# Fitting a helical minibinder to ribosomal protein bS6

An exposed protein sheet poses a mixed chemical problem. Greasy side chains that favor burial lie beside charges and backbone groups that need polar partners once water is pushed away. The site on small ribosomal subunit protein bS6 from Lactobacillus is such a surface, with an aromatic loop alongside its strands.

Target sequence: MTTKYEITYIIKPDVDDEAKKAIIDKYTKVIADNGGEMVEAKDWGKRRFAYEIEKYREGSYYIMTFTAEDAAAVNEFARLSKIDDSVLRSMTVKLDK

The starting binder has 63 residues and three helices: SEEAENEIVAGDIVNILHPFFPKFSPKTLFNIALAHARKYRKKGLSEEEIVQLVFDYLRRLAQ

Computed backbone of the complex, before any changes:
Amino acid sequence: MTTKYEITYIIKPDVDDEAKKAIIDKYTKVIADNGGEMVEAKDWGKRRFAYEIEKYREGSYYIMTFTAEDAAAVNEFARLSKIDDSVLRSMTVKLDK
Amino acid sequence: SEEAENEIVAGDIVNILHPFFPKFSPKTLFNIALAHARKYRKKGLSEEEIVQLVFDYLRRLAQ
């Protein structure tokens, strides 16, 4: 059964553009290496938070939409992002179906 | 405190979901997310499970 996922993650605002690209490339590869098929990816850039996160008032949003047959990609993303000092927050949702 | 944790979870949910639901104010989204956090954290659901419930709820409201 194929499930469509959306992962949104927020990168610290003081990460420069080269480091940001490296982070984005890292997590794009994590999805692909773990059975995810990317449908869409969006770089929403820096956005101001409605609610402060760890004294940051803004962060860089990146959104990955992909399909997968199991939770392997989601789980590996969650494991790596939670120990990544450059990632402030991340959330995964299952889209319709 | 338990309520402080509920508010942190609710704020995180709003920061993530508001860009997808811009027609709702941050305050409206916060109140919805806080109500979900209060109810479902008490039932033992994870933040991941709660954000899914809030997302599904907001999609139904937005239709």

All structures and binding outcomes here are computed predictions, and none comes from an experiment. Each trial mutates the parent, meaning the best binder so far.

## 1. Position 16

Problem: What does histidine in place of Ile16 do in the binder's first helix?

Solution: Predicted binding is sharply reduced. Ile16 rests against target Thr8, Ile10 and Met91, whereas the histidine variant has no reliable placement. A polar ring probably suits this largely nonpolar patch poorly.

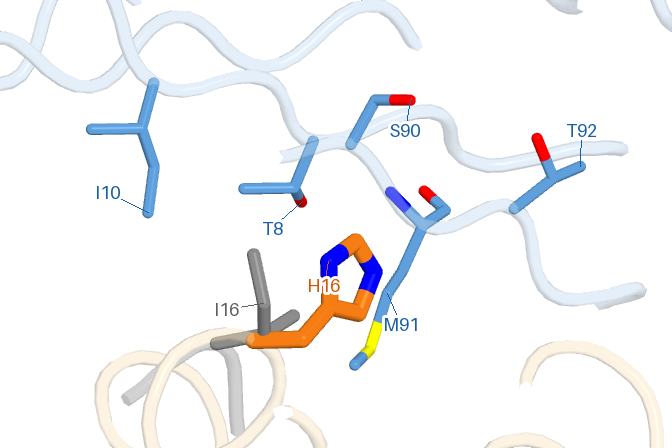
Histidine (new, orange) in place of Ile16 (old, gray), overlaid on the parent's pose, with target Thr8, Ile10 and Met91 in blue. Only one of the repeated predictions is pictured each time, with dashes for its possible hydrogen bonds; the description keeps to bonds found in a majority of the models.

## 2. Position 11

Problem: How does glutamine in place of Gly11, also in helix 1, fare?

Solution: It comes out far behind in the prediction. Gly11 only grazes target Tyr51, and with glutamine the binding arrangement becomes uncertain, leaving no contacts to explain the loss.

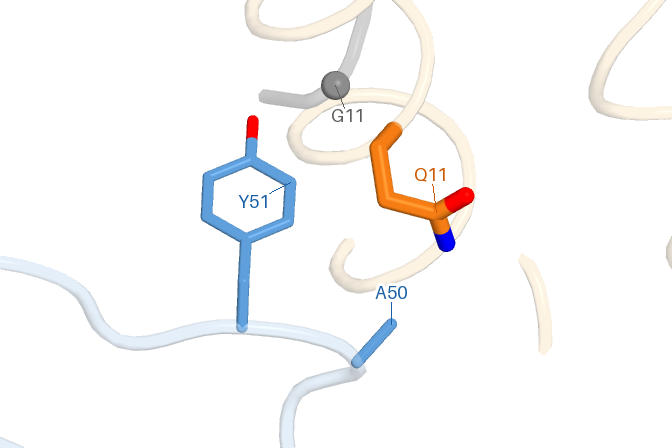
Glutamine in place of Gly11, with target Ala50 and Tyr51.

## 3. Position 59

Problem: What follows from lysine in place of Arg59 in helix 3?

Solution: Predicted binding is essentially unchanged, and the parent stays. Arginine's salt bridge to target Asp96 disappears and lysine finds no lasting partner, suggesting that this bridge contributes little.

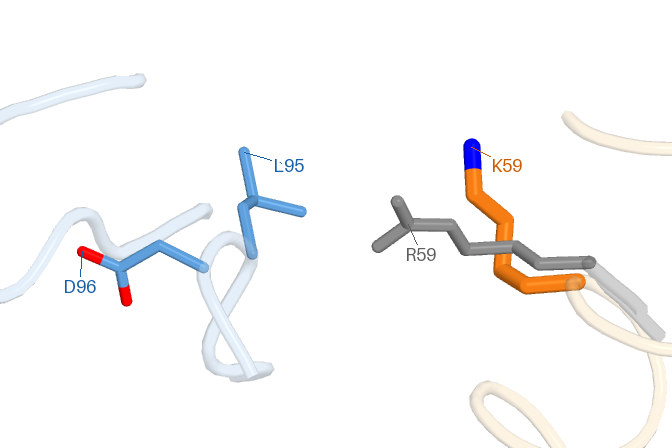
Lysine in place of Arg59, with target Leu95 and Asp96.

## 4. Position 11

Problem: What about phenylalanine in place of Gly11?

Solution: The mutation is predicted to be neutral and is not kept. The ring lies against target Tyr51, and binder Pro19 gains contact with target Tyr61, without evident benefit. Since a large ring fits, bulk alone is unlikely to explain the glutamine result.

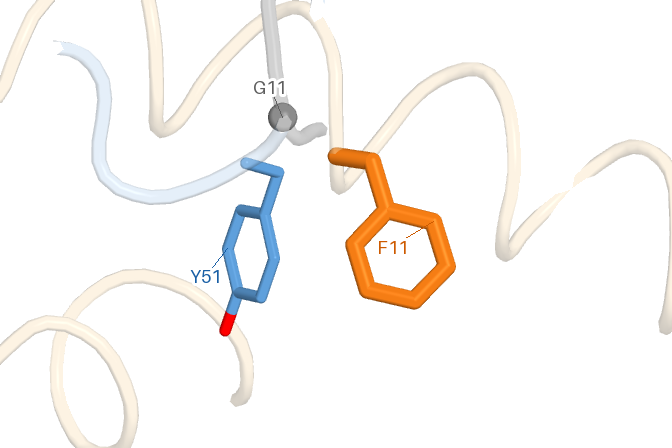
Phenylalanine in place of Gly11, with target Tyr51.

## 5. Position 16

Problem: How does the binder respond to phenylalanine in place of Ile16?

Solution: Predicted binding is greatly improved, and this becomes the parent. Phenylalanine retains the contacts with target Thr8, Ile10 and Met91 and also reaches Arg89 and Ser90. Its broad, nonpolar face probably covers the sheet more fully.

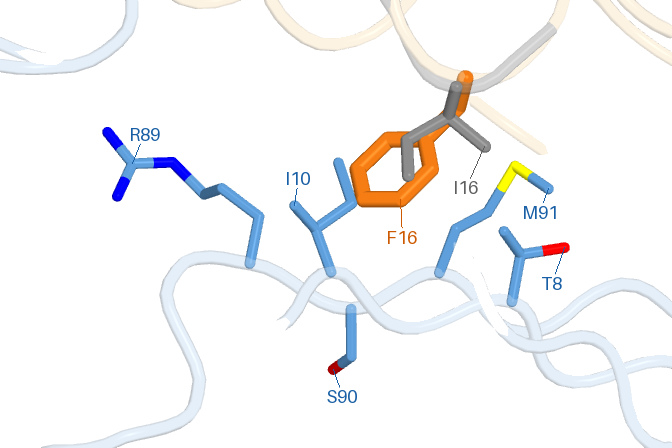
Phenylalanine in place of Ile16, with target Thr8, Ile10, Arg89, Ser90 and Met91.

## 6. Position 48

Problem: What is the effect of glutamine in place of Glu48 in helix 3?

Solution: It is expected to enhance affinity and is carried forward. A salt bridge to target Lys82 gives way to a hydrogen bond with the backbone of target Thr92. An amide can both donate and accept hydrogen bonds and costs less to remove from water than a carboxylate, which may suit this strand.

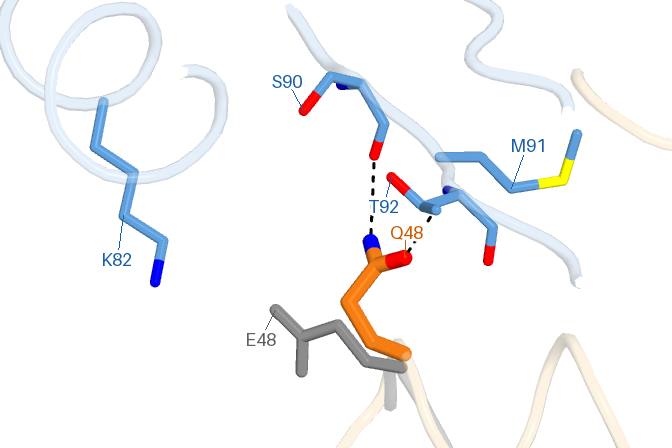
Glutamine in place of Glu48, with target Lys82 and Thr92.

## 7. Position 15

Problem: What happens with histidine in place of Asn15 in helix 1?

Solution: The variant falls far behind in the prediction. Asn15 nestles against target Phe49 and Tyr51 and hydrogen-bonds to the backbone of Ala50 and Tyr51, while its own backbone bonds to target Tyr61. Histidine yields no dependable pose, perhaps because its ring cannot reproduce the amide's geometry.

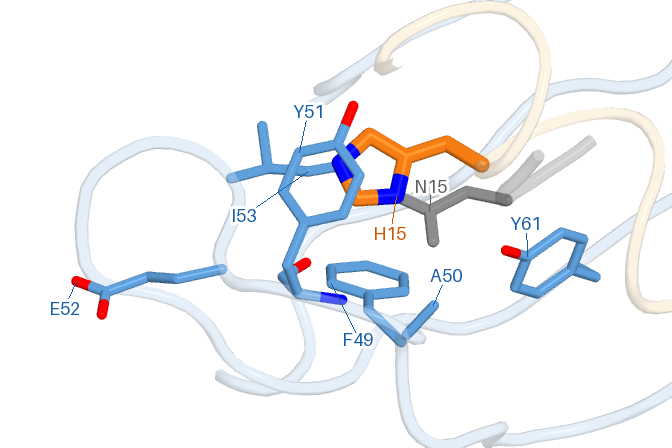
Histidine in place of Asn15, with target Phe49, Ala50, Tyr51 and Tyr61.

## 8. Positions 15 and 20

Problem: How do methionine in place of Asn15 and isoleucine in place of Phe20 fare together in helix 1?

Solution: The pair is predicted to be strongly deleterious. Met15 touches target Ile10, Phe49, Ile53 and Arg89 and keeps the backbone bond to Tyr61, but loses the bonds to Ala50 and Tyr51. Phe20 lies against target Glu6, Trp44 and Ile63, whereas Ile20 merely brushes Glu6, Trp44 and Met91. Either mutation, or both, could be responsible.

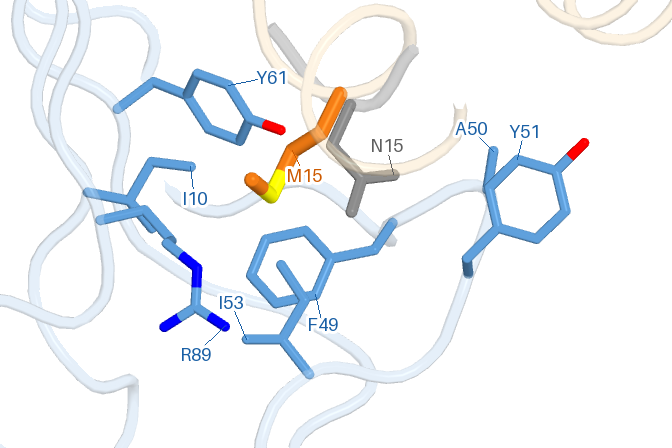
Methionine in place of Asn15, with target Ile10, Phe49, Ile53 and Arg89.

## 9. Position 55

Problem: What does isoleucine in place of Phe55 do in helix 3?

Solution: Predicted binding is reduced. Phenylalanine spans target Val93 and Leu95, but isoleucine reaches only Val93, and binder Gln52 loses its packing against target Val93 and Lys94. The ring may help seat this stretch of helix.

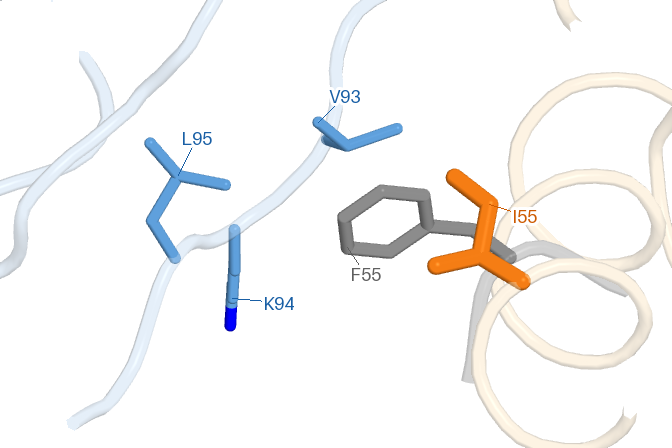
Isoleucine in place of Phe55, with target Val93, Lys94 and Leu95.

## 10. Position 15

Problem: How does tryptophan in place of Asn15 compare with the parent?

Solution: It is expected to reduce affinity severely. The variant cannot be placed with confidence. A bulky indole probably cannot meet the backbone of target Ala50 and Tyr51 as asparagine does.

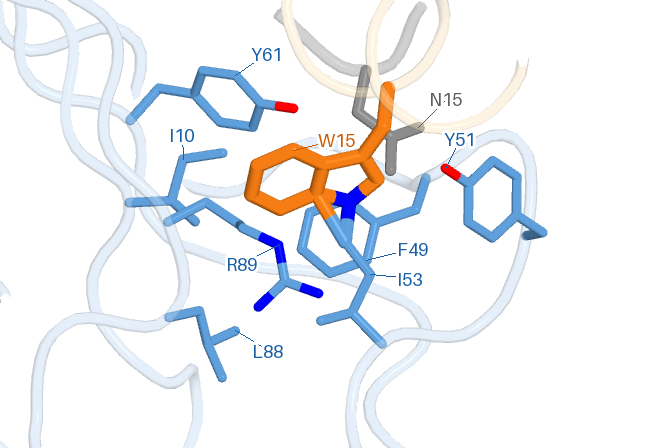
Tryptophan in place of Asn15, with target Phe49, Tyr51, Ile53 and Tyr61.

## 11. Position 16

Problem: What comes of serine in place of Phe16?

Solution: Predicted binding drops steeply. The ring covering target Thr8, Ile10 and Arg89 through Met91 is gone, and no trustworthy pose emerges. Like histidine at this position, serine points to a need for nonpolar bulk.

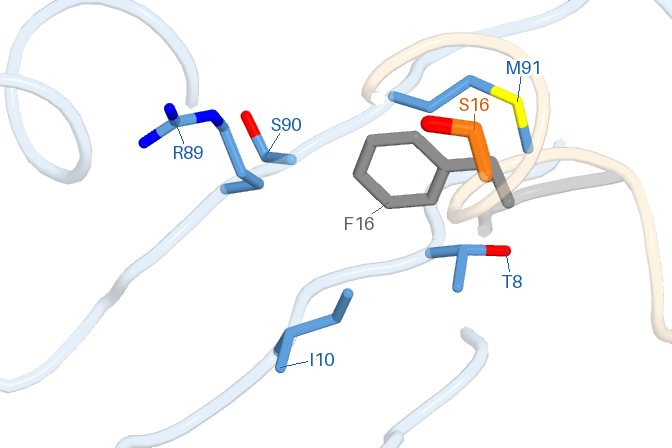
Serine in place of Phe16, overlaid on the parent's pose, with target Thr8, Ile10 and Met91.

## 12. Position 17

Problem: What does isoleucine in place of Leu17 change in helix 1?

Solution: The prediction puts it far behind. Leucine leans on target Met91, while its isomer makes no persistent target contact. Branching closer to the backbone may shorten its reach or disturb the helix.

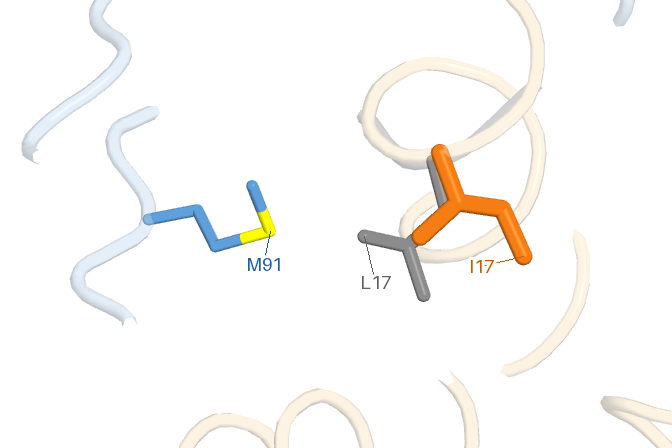
Isoleucine in place of Leu17, with target Met91.

## 13. Position 12

Problem: How does tryptophan in place of Asp12 fare in helix 1?

Solution: Predicted binding stays about level, so Asp12 remains. Its salt bridge with target Arg89 is exchanged for packing against Phe49, Ile53 and Arg89, while binder Glu47 now pairs with that arginine. The gains and losses may cancel.

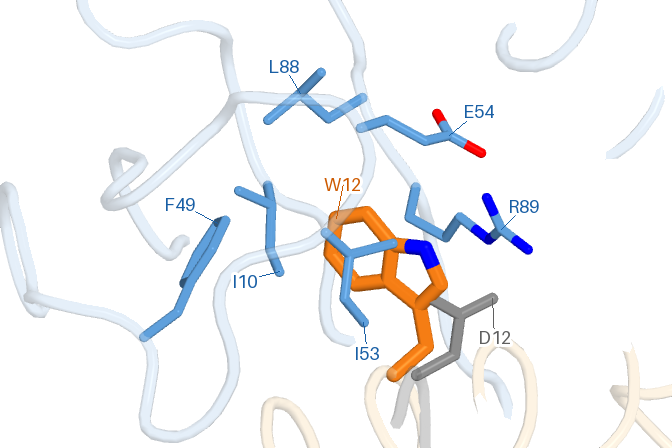
Tryptophan in place of Asp12, with target Phe49, Ile53 and Arg89.

## 14. Position 30

Problem: What is the effect of valine in place of Phe30 in helix 2?

Solution: It is predicted to be highly deleterious. Both residues touch target Tyr51, so the contacts alone do not explain the gap. One possibility is that a small aliphatic group cannot replace the broad meeting of two aromatic rings.

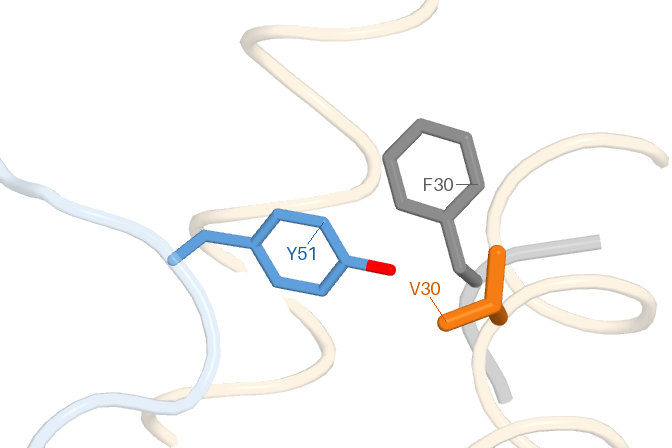
Valine in place of Phe30, with target Tyr51.

## 15. Position 15

Problem: What happens with leucine in place of Asn15?

Solution: Predicted binding is much reduced. Leucine contacts target Ile10, Phe49, Ile53 and Arg89 and preserves the backbone bond to Tyr61, but the bonds to Ala50 and Tyr51 vanish. Because leucine resembles asparagine in shape, the missing amide is the likely cause.

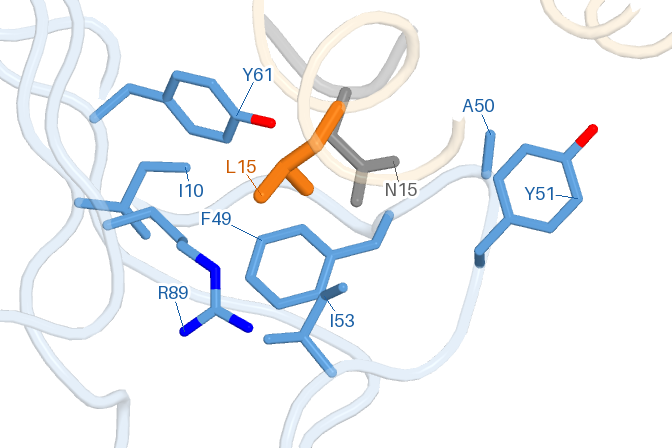
Leucine in place of Asn15, with target Phe49, Ala50, Tyr51 and Ile53.

## 16. Position 15

Problem: Where does threonine in place of Asn15 leave the design?

Solution: It lands far behind in the prediction. Only the packing against target Phe49 and the backbone bond to Tyr61 survive. Polarity alone seems insufficient, as the shorter side chain's hydroxyl does not take over the bonds to the target loop.

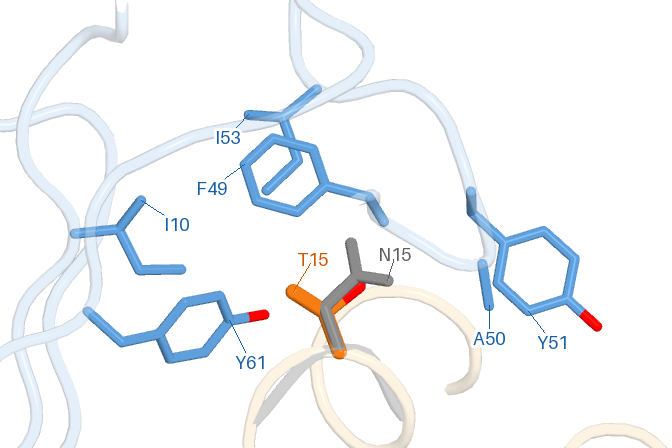
Threonine in place of Asn15, with target Phe49, Ala50, Tyr51 and Tyr61.

## 17. Position 12

Problem: What about phenylalanine in place of Asp12?

Solution: A large loss of affinity is expected. The ring trades aspartate's salt bridge for contact with target Ile53 and Arg89, and binder Glu47 again pairs with the arginine. Unlike tryptophan, it misses target Phe49 and so may compensate less, though that is a small difference for so large an effect.

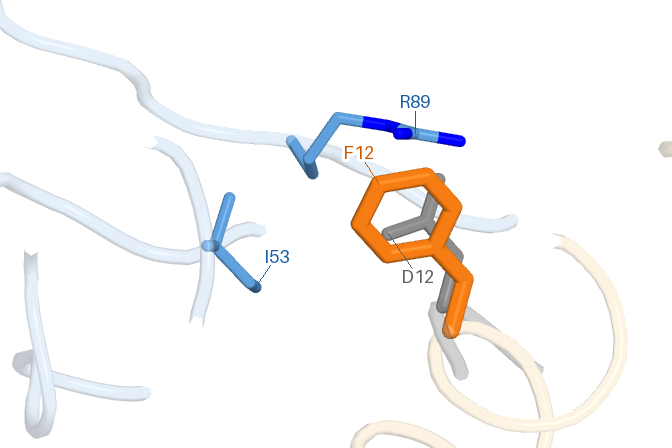
Phenylalanine in place of Asp12, with target Ile53 and Arg89.

## 18. Position 51

Problem: What does glycine in place of Val51 do in helix 3?

Solution: It comes out ahead in the prediction and becomes the parent. Valine presses against target Met91, which glycine scarcely reaches. Reduced contact does not explain the gain, although the freed space might let neighboring side chains settle better.

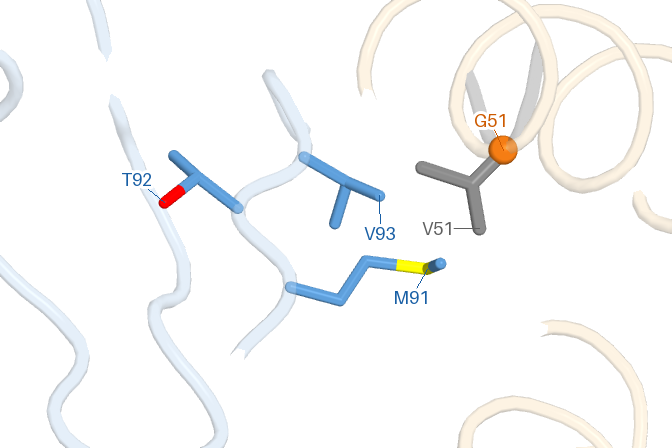
Glycine in place of Val51, with target Met91, Thr92 and Val93.

## 19. Positions 8 and 20

Problem: How do arginine in place of Ile8 and lysine in place of Phe20 fare together in helix 1?

Solution: Predicted binding is improved, and both are kept. Where Phe20 rests against target Glu6 and Trp44, Lys20 forms a salt bridge with Glu6 and a hydrogen bond to Thr8. Binder Ile8 has no stable target contact, and Arg8 sits near the like charge of target Arg89. Lysine's polar contacts offer the more plausible explanation, but neither mutation is tested alone.

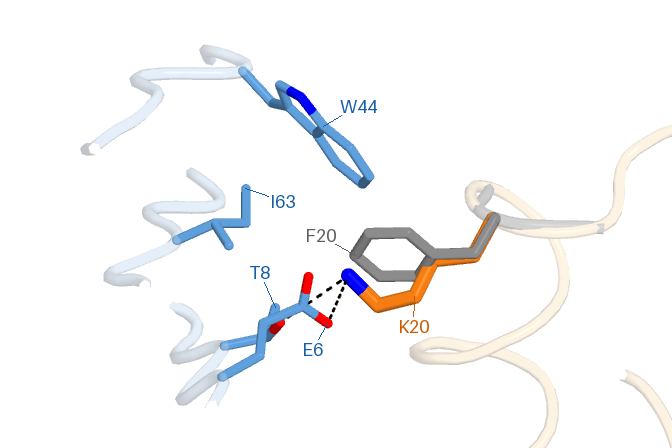
Lysine in place of Phe20, with target Glu6, Thr8, Trp44 and Ile63.

## The resulting design

The best design overall carries Arg8, Phe16, Lys20, Gln48 and Gly51. It comes out far ahead of the start in the prediction, with a confidently modelled interface.

Final sequence: SEEAENERVAGDIVNFLHPKFPKFSPKTLFNIALAHARKYRKKGLSEQEIGQLVFDYLRRLAQ

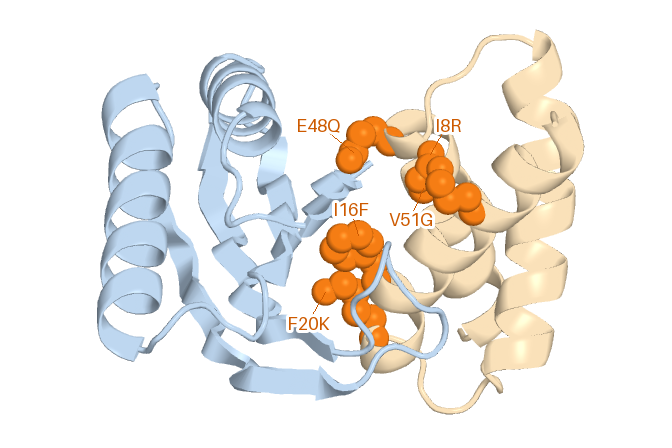
The final complex, with the target pale blue, the binder pale orange and side chains that differ from the start as orange spheres.

## What this target wants from a binder

The predictions favor two adjacent anchors on the binder's first helix: asparagine at 15, bonding to the backbone of target Ala50 and Tyr51, and phenylalanine at 16, covering the sheet around target Ile10 and Met91. In support, they favor binder Leu17 against target Met91, binder Phe30 against target Tyr51, and binder Phe55 across target Val93 and Leu95.

Elsewhere on the binder, they prefer a neutral amide at 48 to meet the target backbone, and glycine over valine at 51. Lysine at 20, facing target Glu6, is favored in combination with arginine at 8. Position 59 accepts lysine, while 11 and 12 are selective, tolerating phenylalanine and tryptophan respectively without gain.

The predictions argue against replacing Asn15, putting a polar residue at 16, or swapping the side chains at 17, 30 and 55 for ones that branch next to the backbone. Glutamine at 11 and phenylalanine at 12 are also disfavored. Above all, extra nonpolar contact at 15 is not expected to make up for losing the hydrogen bonds to the target loop.